# Reading an HDIG-domain surface with a small helical binder

A tryptophan beside a glycine, exposed in a loop, is the most distinctive feature of this site. The target is an HDIG domain-containing protein from the Asgard group, and the binder is a 71-residue miniprotein. The structures and binding effects described here are all computed by a structure prediction model that scores the interface; none is measured.

Target sequence: MPSREEAIKLLQEVGLNQNIINHTVAVADKALEIAKNLKNNGVTVDINIVEIGALLHDIGRSKVHGWHHSIEGGNIIREYGFSEKIARIAETHILGGFSKKDCEILALPVNRYLPETIEEKIVCYADKLTKGTIYITVEERFGLWIDEYGNTPILKNARKRVKKIEKEIQKLLKFKKKT

Starting binder sequence: QSRFSPEELIEELEEMLAGINPDDPDSDLALYFLEALAFGVENPGRFKSPEVAEDDQEMFEEFAKVLERRQ

Co-folded model of the target and the binder:
Amino acid sequence: MPSREEAIKLLQEVGLNQNIINHTVAVADKALEIAKNLKNNGVTVDINIVEIGALLHDIGRSKVHGWHHSIEGGNIIREYGFSEKIARIAETHILGGFSKKDCEILALPVNRYLPETIEEKIVCYADKLTKGTIYITVEERFGLWIDEYGNTPILKNARKRVKKIEKEIQKLLKFKKKT
Amino acid sequence: QSRFSPEELIEELEEMLAGINPDDPDSDLALYFLEALAFGVENPGRFKSPEVAEDDQEMFEEFAKVLERRQ
Repeated sequence: MPSREEAIKLLQEVGLNQNIINHTVAVADKALEIAKNLKNNGVTVDINIVEIGALLHDIGRSKVHGWHHSIEGGNIIREYGFSEKIARIAETHILGGFSKKDCEILALPVNRYLPETIEEKIVCYADKLTKGTIYITVEERFGLWIDEYGNTPILKNARKRVKKIEKEIQKLLKFKKKT
Repeated sequence: QSRFSPEELIEELEEMLAGINPDDPDSDLALYFLEALAFGVENPGRFKSPEVAEDDQEMFEEFAKVLERRQ
């Protein structure tokens, strides 16, 4: 498990653009805020997986500039010997994940790229709340995408998945463990 | 019937792809949509199920509305 500083140095060493590094730092800070609040409410959350997963989530953009960056990011993370949990965060962060149908439409390898763990969901959510280094709402995020690309089935389904994740996290932020 | 020919759509998509800044944190999704749409235009009928083909057609139609607003 790298430290925060070691993760940022890795992003620099692989040649990731500084604007993208700054974005991953902003996502990590938002994800940590959410994760710490959930943990304080008695939810089991691995803070270190959330932080490092968020920092490394866009590492694949060092190799590719398109939709494969999530998959390539997972490959890079595994090649460096980091945990599968961190690699999965990178693979599941785009669009609230990719369904099988999304993979067919986008010509992706058909696989299971949906966020499943609380850590994966936190990072996916924090990423949708972050435009560059500025924090926005889920509604603002999808409004901008729909204005630019159309209200496509992919964006409709991604919005539903991300809103479900938001509802789950907000419910857990209000709920306190009774034991 | 689409207002745009396949050739016109490919030209518009290629122009948009050429204008994308890959160092923008938000540009990766743009590349995804544009590349997938261009592939779909060039490879009609590539989908195995009617449901996927219908969604791909709807994706194409929604993007064409965006192009019309840009003109």

That tryptophan is the target's Trp67. In the starting model, binder Tyr32 covers it, along with target Ile94 and Phe98. Around this center, the binder uses three elements. Its loop at residues 22 to 25 meets target Arg61 and Asn17. Its second helix crosses Trp67, Leu95, Trp145 and Tyr149. Its third helix places acids near target Lys101 and Lys156, and Met59 against Thr152 and Ile154.

Each step below changes the current lead, which is the best-ranked design so far.

## P25F + F63L

This pair ranks worse, so the starting design remains the current lead. Pro25, in the binder's loop, touches target Asn19, His23 and Gly132, and its backbone hydrogen-bonds to Arg61. Phe63, on helix 3, makes only marginal contact with Tyr149. The model does not place the variant reliably, so its new contacts cannot be read. Phe25 may simply be too bulky for the spot that proline fills.

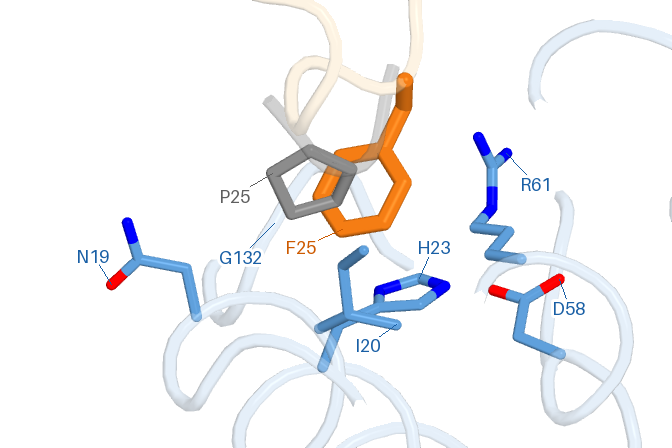
Close-up of P25F, with the old side chain in gray, the new one in orange and target residues, including Asn19, His23 and Arg61, in blue. Only one of the repeated predictions is pictured each time, with dashes for its possible hydrogen bonds; the discussion ignores those that don't recur across predictions.

## N21D + D28S + Y32M

Predicted affinity is far lower, and the lead is unchanged. Asn21, in the loop, has no lasting target contact. On helix 2, Asp28 lies against target Arg61 and His69, though near the like-charged Asp58, while Tyr32 covers Trp67, Ile94 and Phe98. The variant's pose is too uncertain to show what replaces these contacts. One possible cost is the loss of a negative charge beside Arg61, but the three swaps cannot be separated.

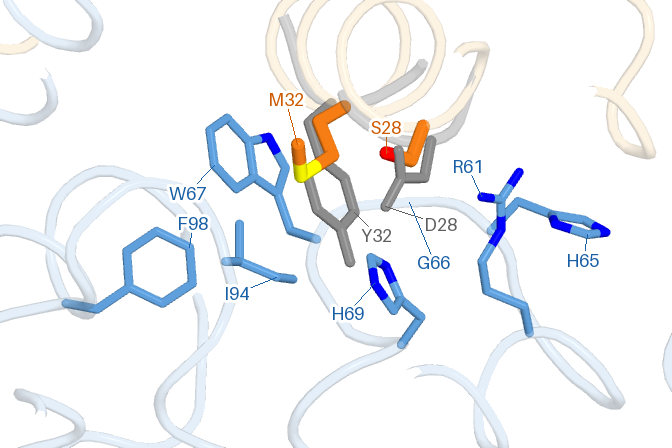
Close-up of Y32M and D28S, with target residues Arg61, Trp67, His69, Ile94 and Phe98.

## D24Y + D55Y + M59V

The trio ranks worse and is not carried forward. In the loop, Tyr24 keeps the backbone hydrogen bond to target Arg61. On helix 3, Asp55 gives up its salt bridge with target Lys101; Tyr55 instead touches Ile105, Pro153 and Ile154, and its side chain hydrogen-bonds to the backbone of Ile154. Val59 still reaches Thr152 but loses Ile154. The new tyrosine contacts probably do not repay the lost charge pairing and the shorter side chain at 59.

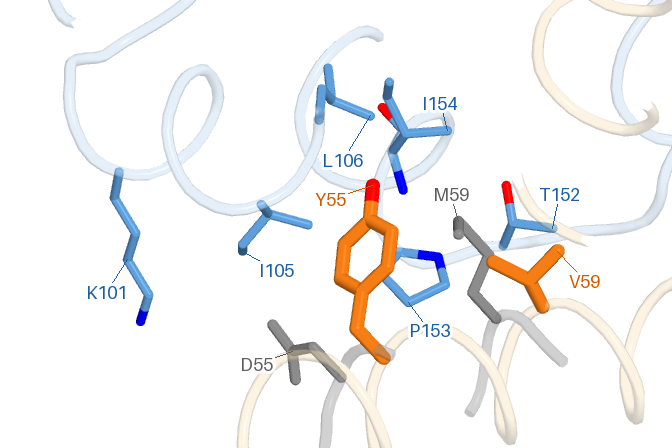
Close-up of D55Y and M59V, with target residues Lys101, Thr152, Pro153 and Ile154.

## D56E + E58A

This helix 3 pair is predicted to be neutral, and the lead stays as it was. Residue 56 has only a fleeting contact with target Ile105, whether it is aspartate or glutamate. Glu58 touches target Pro153 and forms a salt bridge with Lys156; Ala58 keeps the first contact and loses the second. The salt bridge therefore seems to add little here, perhaps because the charges are exposed to water.

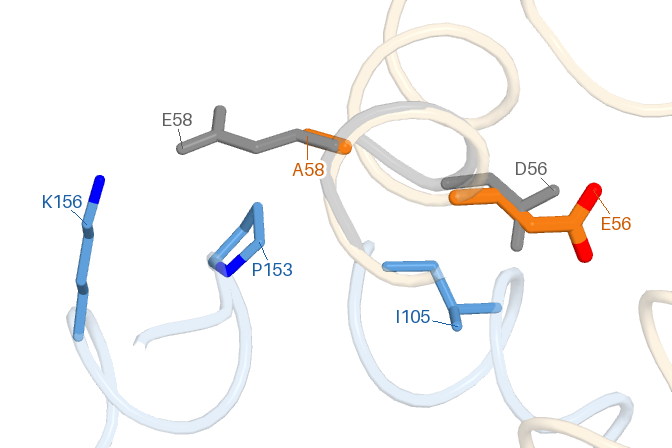
Close-up of E58A and D56E, with target residues Ile105, Pro153 and Lys156.

## D26T + L31H

Both swaps are on helix 2, and together they leave the predicted ranking about level, so neither is kept. Asp26 forms a salt bridge with target Lys131, which Thr26 replaces with simple contact. Leu31 touches His65 and Gly66; His31 keeps only Gly66. Elsewhere, Tyr32 gains a hydrogen bond to target Asp102 while the loop loses several contacts. These gains and losses may roughly cancel.

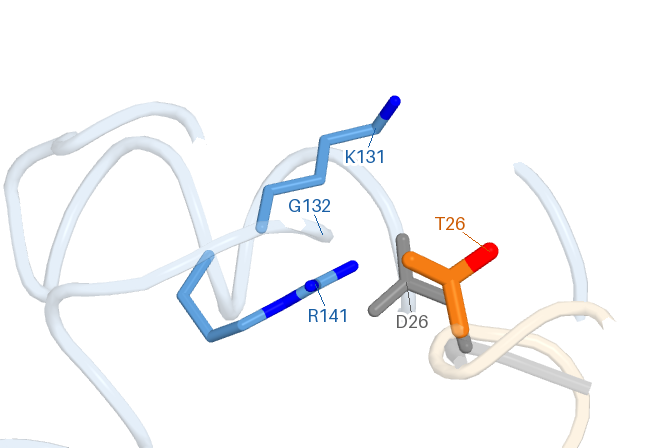
Close-up of D26T, with target residues Lys131, Gly132 and Arg141.

## F33Y + A36I

This helix 2 pair is predicted to be strongly deleterious, and the lead holds. Phe33 lies on target Tyr149, and the small Ala36 sits against Leu106. No dependable pose emerges for the variant, so the contacts do not show what fails. Tyr33 adds a polar group to a nonpolar contact and Ile36 adds bulk; either could be unwelcome.

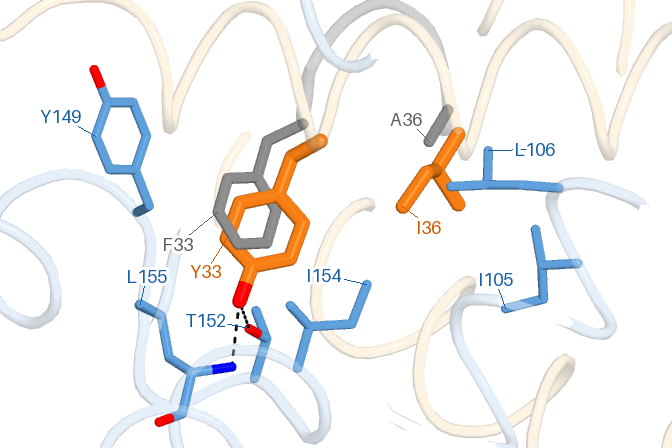
Close-up of F33Y and A36I, with target residues Leu106, Tyr149, Ile154 and Leu155.

## M59F + E62N

Predicted affinity falls far below that of the lead, which is retained. Both positions are on helix 3: Met59 meets target Thr152 and Ile154, and Glu62 lies along Gly150, Asn151 and Thr152. The variant is not modelled with confidence. A rigid aromatic ring may suit the space at 59 less well than flexible methionine, while Asn62 is shorter and uncharged.

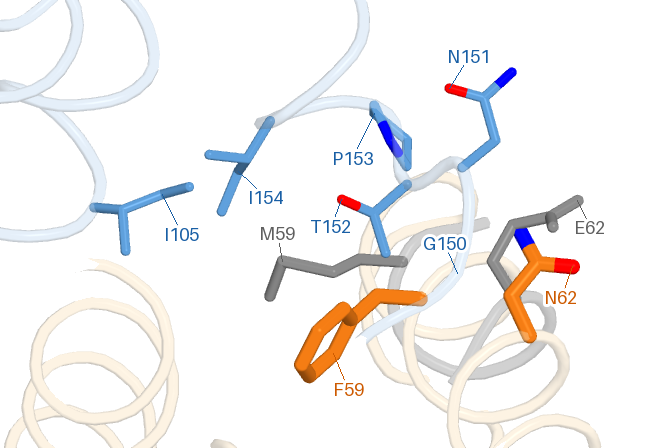
Close-up of E62N and M59F, with target residues Gly150, Asn151, Thr152 and Ile154.

## L29M + Y32M

The two helix 2 swaps rank better and become the current lead. Met29 keeps Leu29's contacts with target Leu95 and Trp145 and adds Tyr149. Met32 stays on Trp67, adds Gly66 and a backbone hydrogen bond to Trp67, but gives up Ile94 and Phe98. Glu35 also gains a side-chain hydrogen bond to the backbone of Trp67. Flexible, nonpolar methionine probably adapts well to these aromatic neighbors. Met32 also appeared in the far worse trio with N21D and D28S, so its benefit is not independent of its partners.

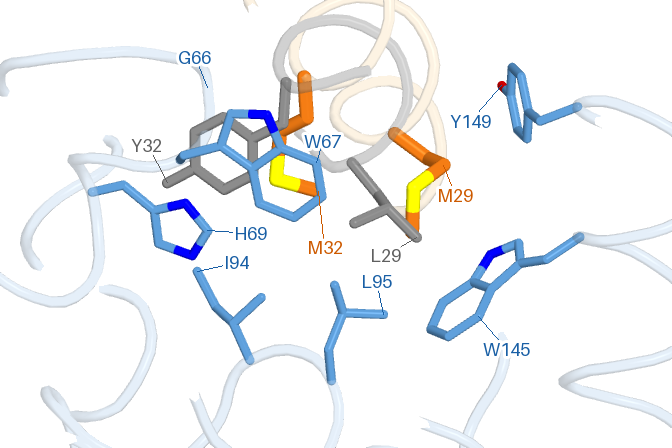
Close-up of Y32M and L29M, with target residues Gly66, Trp67, Leu95, Trp145 and Tyr149.

## F33W + R70Y

This pair ranks far worse, leaving the methionine design as the lead. On helix 2, Trp33 retains Phe33's contacts with target Tyr149, Thr152 and Leu155 and adds Ile154. On helix 3, Arg70 loses its salt bridge with Glu148, as Tyr70 makes only slight contact there. The lost charge pairing may contribute, but it hardly accounts for so large a drop.

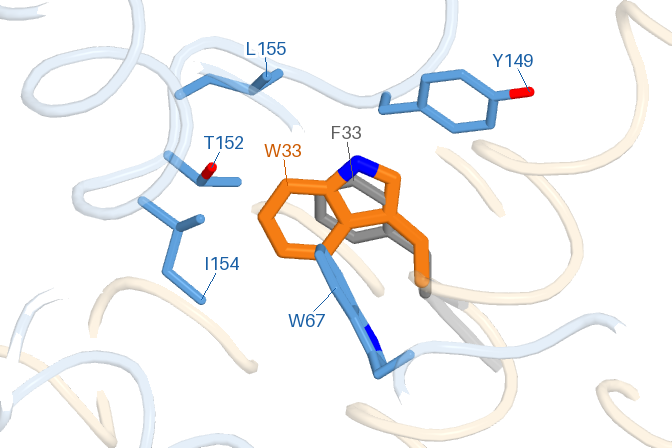
Close-up of F33W, with target residues Trp67, Tyr149, Thr152, Ile154 and Leu155.

## P25D + E62D

Predicted affinity is lower, and the lead does not change. In the loop, Asp25 keeps target His23 and the backbone hydrogen bond to Arg61, and its side chain gains one to the backbone of Gly132, but Asn19 is lost. On helix 3, Asp62 still touches Gly150 and Asn151 but not Thr152, plausibly because it is shorter than glutamate. Met29 and Ala30 also lose contact with Tyr149.

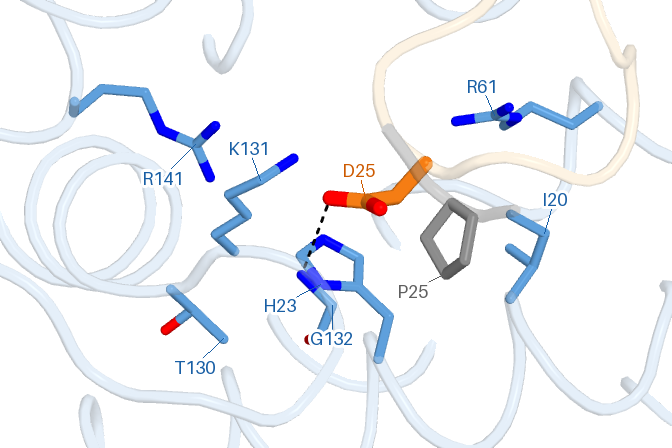
Close-up of P25D, with target residues His23, Arg61, Lys131 and Gly132.

## L34Y + F39L

This helix 2 pair is predicted to be beneficial and is carried forward as the new lead. Leu34 has no lasting target contact, whereas Tyr34 hydrogen-bonds to target Glu148 and lies against Tyr149. Leu39 largely gives up Phe39's contact with Ala107. Tyrosine's combination of a ring and a polar group probably suits this edge, although F39L is not tested separately.

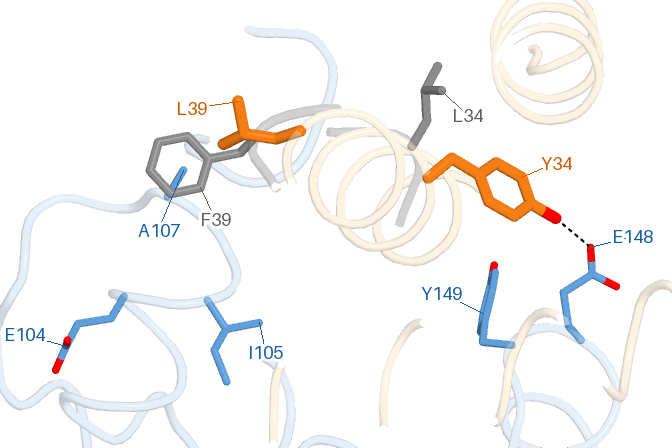
Close-up of F39L and L34Y, with target residues Ala107, Glu148 and Tyr149.

## D26Y + M29Y

The two tyrosines, both on helix 2, rank far worse, and the lead remains. Asp26 pairs with target Lys131, while Met29 touches Leu95, Trp145 and Tyr149. The variant has no trustworthy pose, so its contacts explain little. Losing the acid beside Lys131 and placing a rigid ring at 29 are both possible costs.

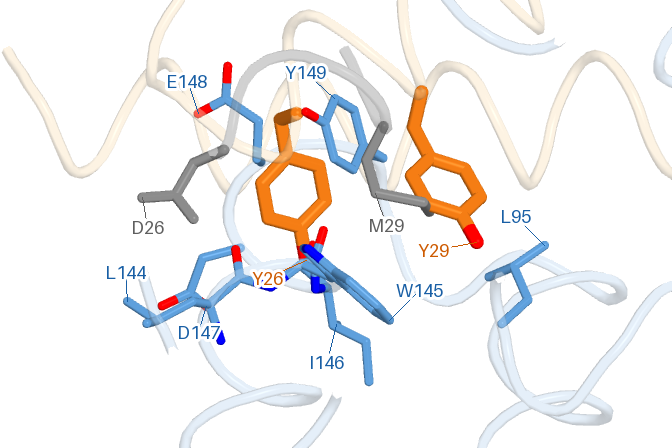
Close-up of M29Y and D26Y, with the variant laid onto the earlier design's pose and target residues Leu95, Trp145 and Tyr149 among those shown.

## P22Q + M29P

This combination is predicted to be strongly deleterious and is dropped. In the loop, Pro22 rests on target His65, while Gln22 has only slight contacts there. On helix 2, Pro29 keeps Leu95 and Trp145 and gains Leu155, but loses Tyr149. The loop's Asp24 also loses its backbone hydrogen bond to Arg61. Proline, smaller than methionine, may fill this site less well.

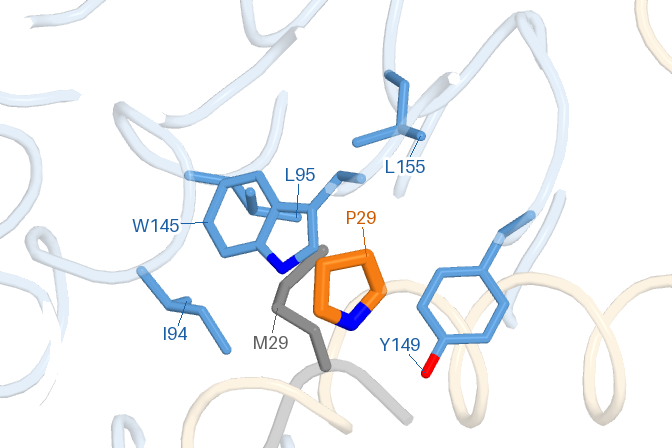
Close-up of M29P, with target residues Leu95, Trp145, Tyr149 and Leu155.

## L31R + F60R + F63Y

The trio ranks better and becomes the current lead. On helix 2, Arg31 keeps target Gly66 but loses His65. On helix 3, residue 60 has no lasting target contact before or after, and Tyr63 stays on Tyr149 as Phe63 did. The contacts do not explain the gain. All three swaps add polarity, which may suit partly exposed positions.

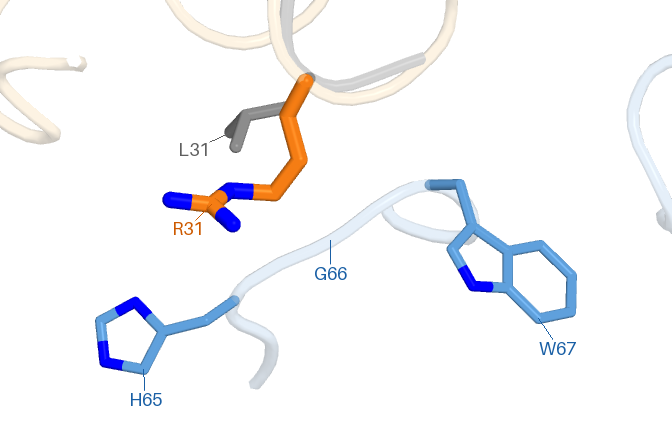
Close-up of L31R, with target residues His65, Gly66 and Trp67.

## D23W + M29Q

Predicted affinity is far lower, and the lead stands. Asp23, in the loop, hydrogen-bonds to target Asn17; Met29, on helix 2, contacts Leu95, Trp145 and Tyr149. The variant cannot be placed reliably. Trp23 lacks the acid, and Gln29 puts a polar group among largely nonpolar neighbors, so either swap may hurt.

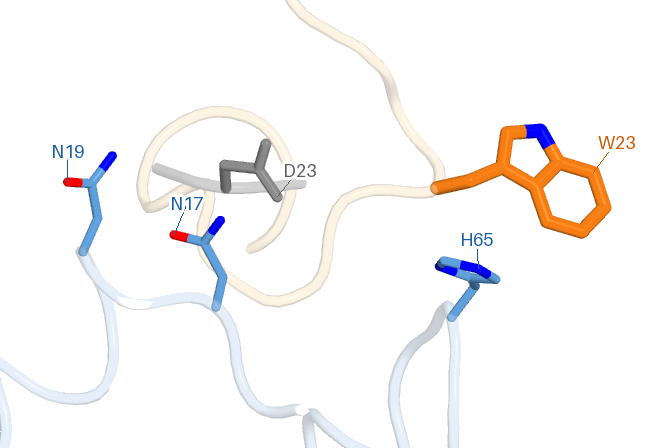
Close-up of D23W, with the variant laid onto the earlier design's pose and target residues Asn17, Asn19 and His65.

## D24A + E62M

This pair ranks far worse and is not kept. Asp24, in the loop, makes a backbone hydrogen bond to target Arg61, and Glu62, on helix 3, lies along Gly150, Asn151 and Thr152. The variant is modelled in a different pose: Ala24 just grazes Glu148, and Met62 has no lasting contact. Replacing two acids with nonpolar residues may weaken the preference for the original pose.

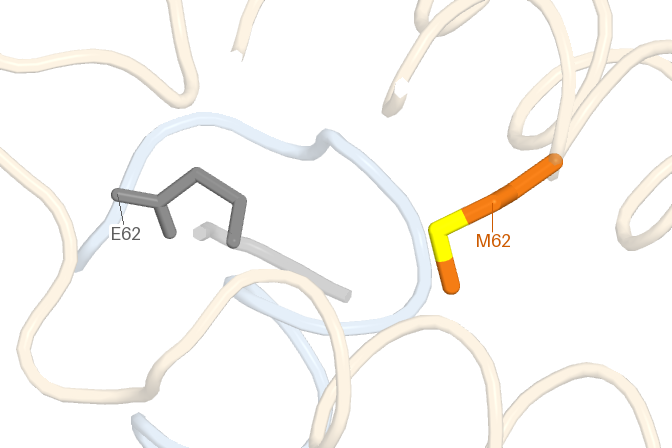
Close-up of E62M, with the old binder laid onto the new pose and no target residue close enough to be drawn.

## The best design

The overall best is the design carrying L29M, Y32M, L34Y, F39L, L31R, F60R and F63Y. It ranks far better than the start.

Best binder sequence: QSRFSPEELIEELEEMLAGINPDDPDSDMARMFYEALALGVENPGRFKSPEVAEDDQEMREEYAKVLERRQ

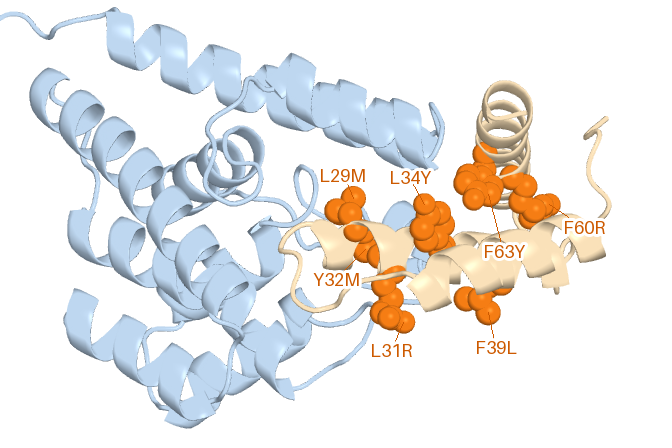
The whole final complex, with the target in pale blue, the binder in pale orange and the side chains that differ from the start as orange spheres.

## What this target wants from a binder

The predictions favor a nonpolar, flexible center. Methionine at binder position 29 serves target Leu95, Trp145 and Tyr149; tyrosine, proline and glutamine there all appear in far worse designs. Met32 suits Trp67, Ile94, Phe98 and Leu106 in the best model. Phe33 is best left alone against Tyr149, Ile154 and Leu155, since designs with tyrosine or tryptophan rank far worse. Tyr34 adds a polar reach to Glu148.

Around that center, the target's basic residues favor acids: Asp26 near Lys131 and Arg141, Asp28 near Arg61, and Asp55 near Lys101. Not every salt bridge matters equally, as losing those of Asp26 or Glu58 can be neutral in some combinations. In the loop, Pro25 and the backbone contacts with Arg61 look worth preserving. On helix 3, the predictions favor Met59 beside Thr152 and Ile154, and Glu62 along Gly150 to Thr152.

What to avoid is bulk at Pro25, polarity at Met29, and casual replacement of Glu62. Because every step combines swaps, these are preferences for positions in context, not proven effects of single residues.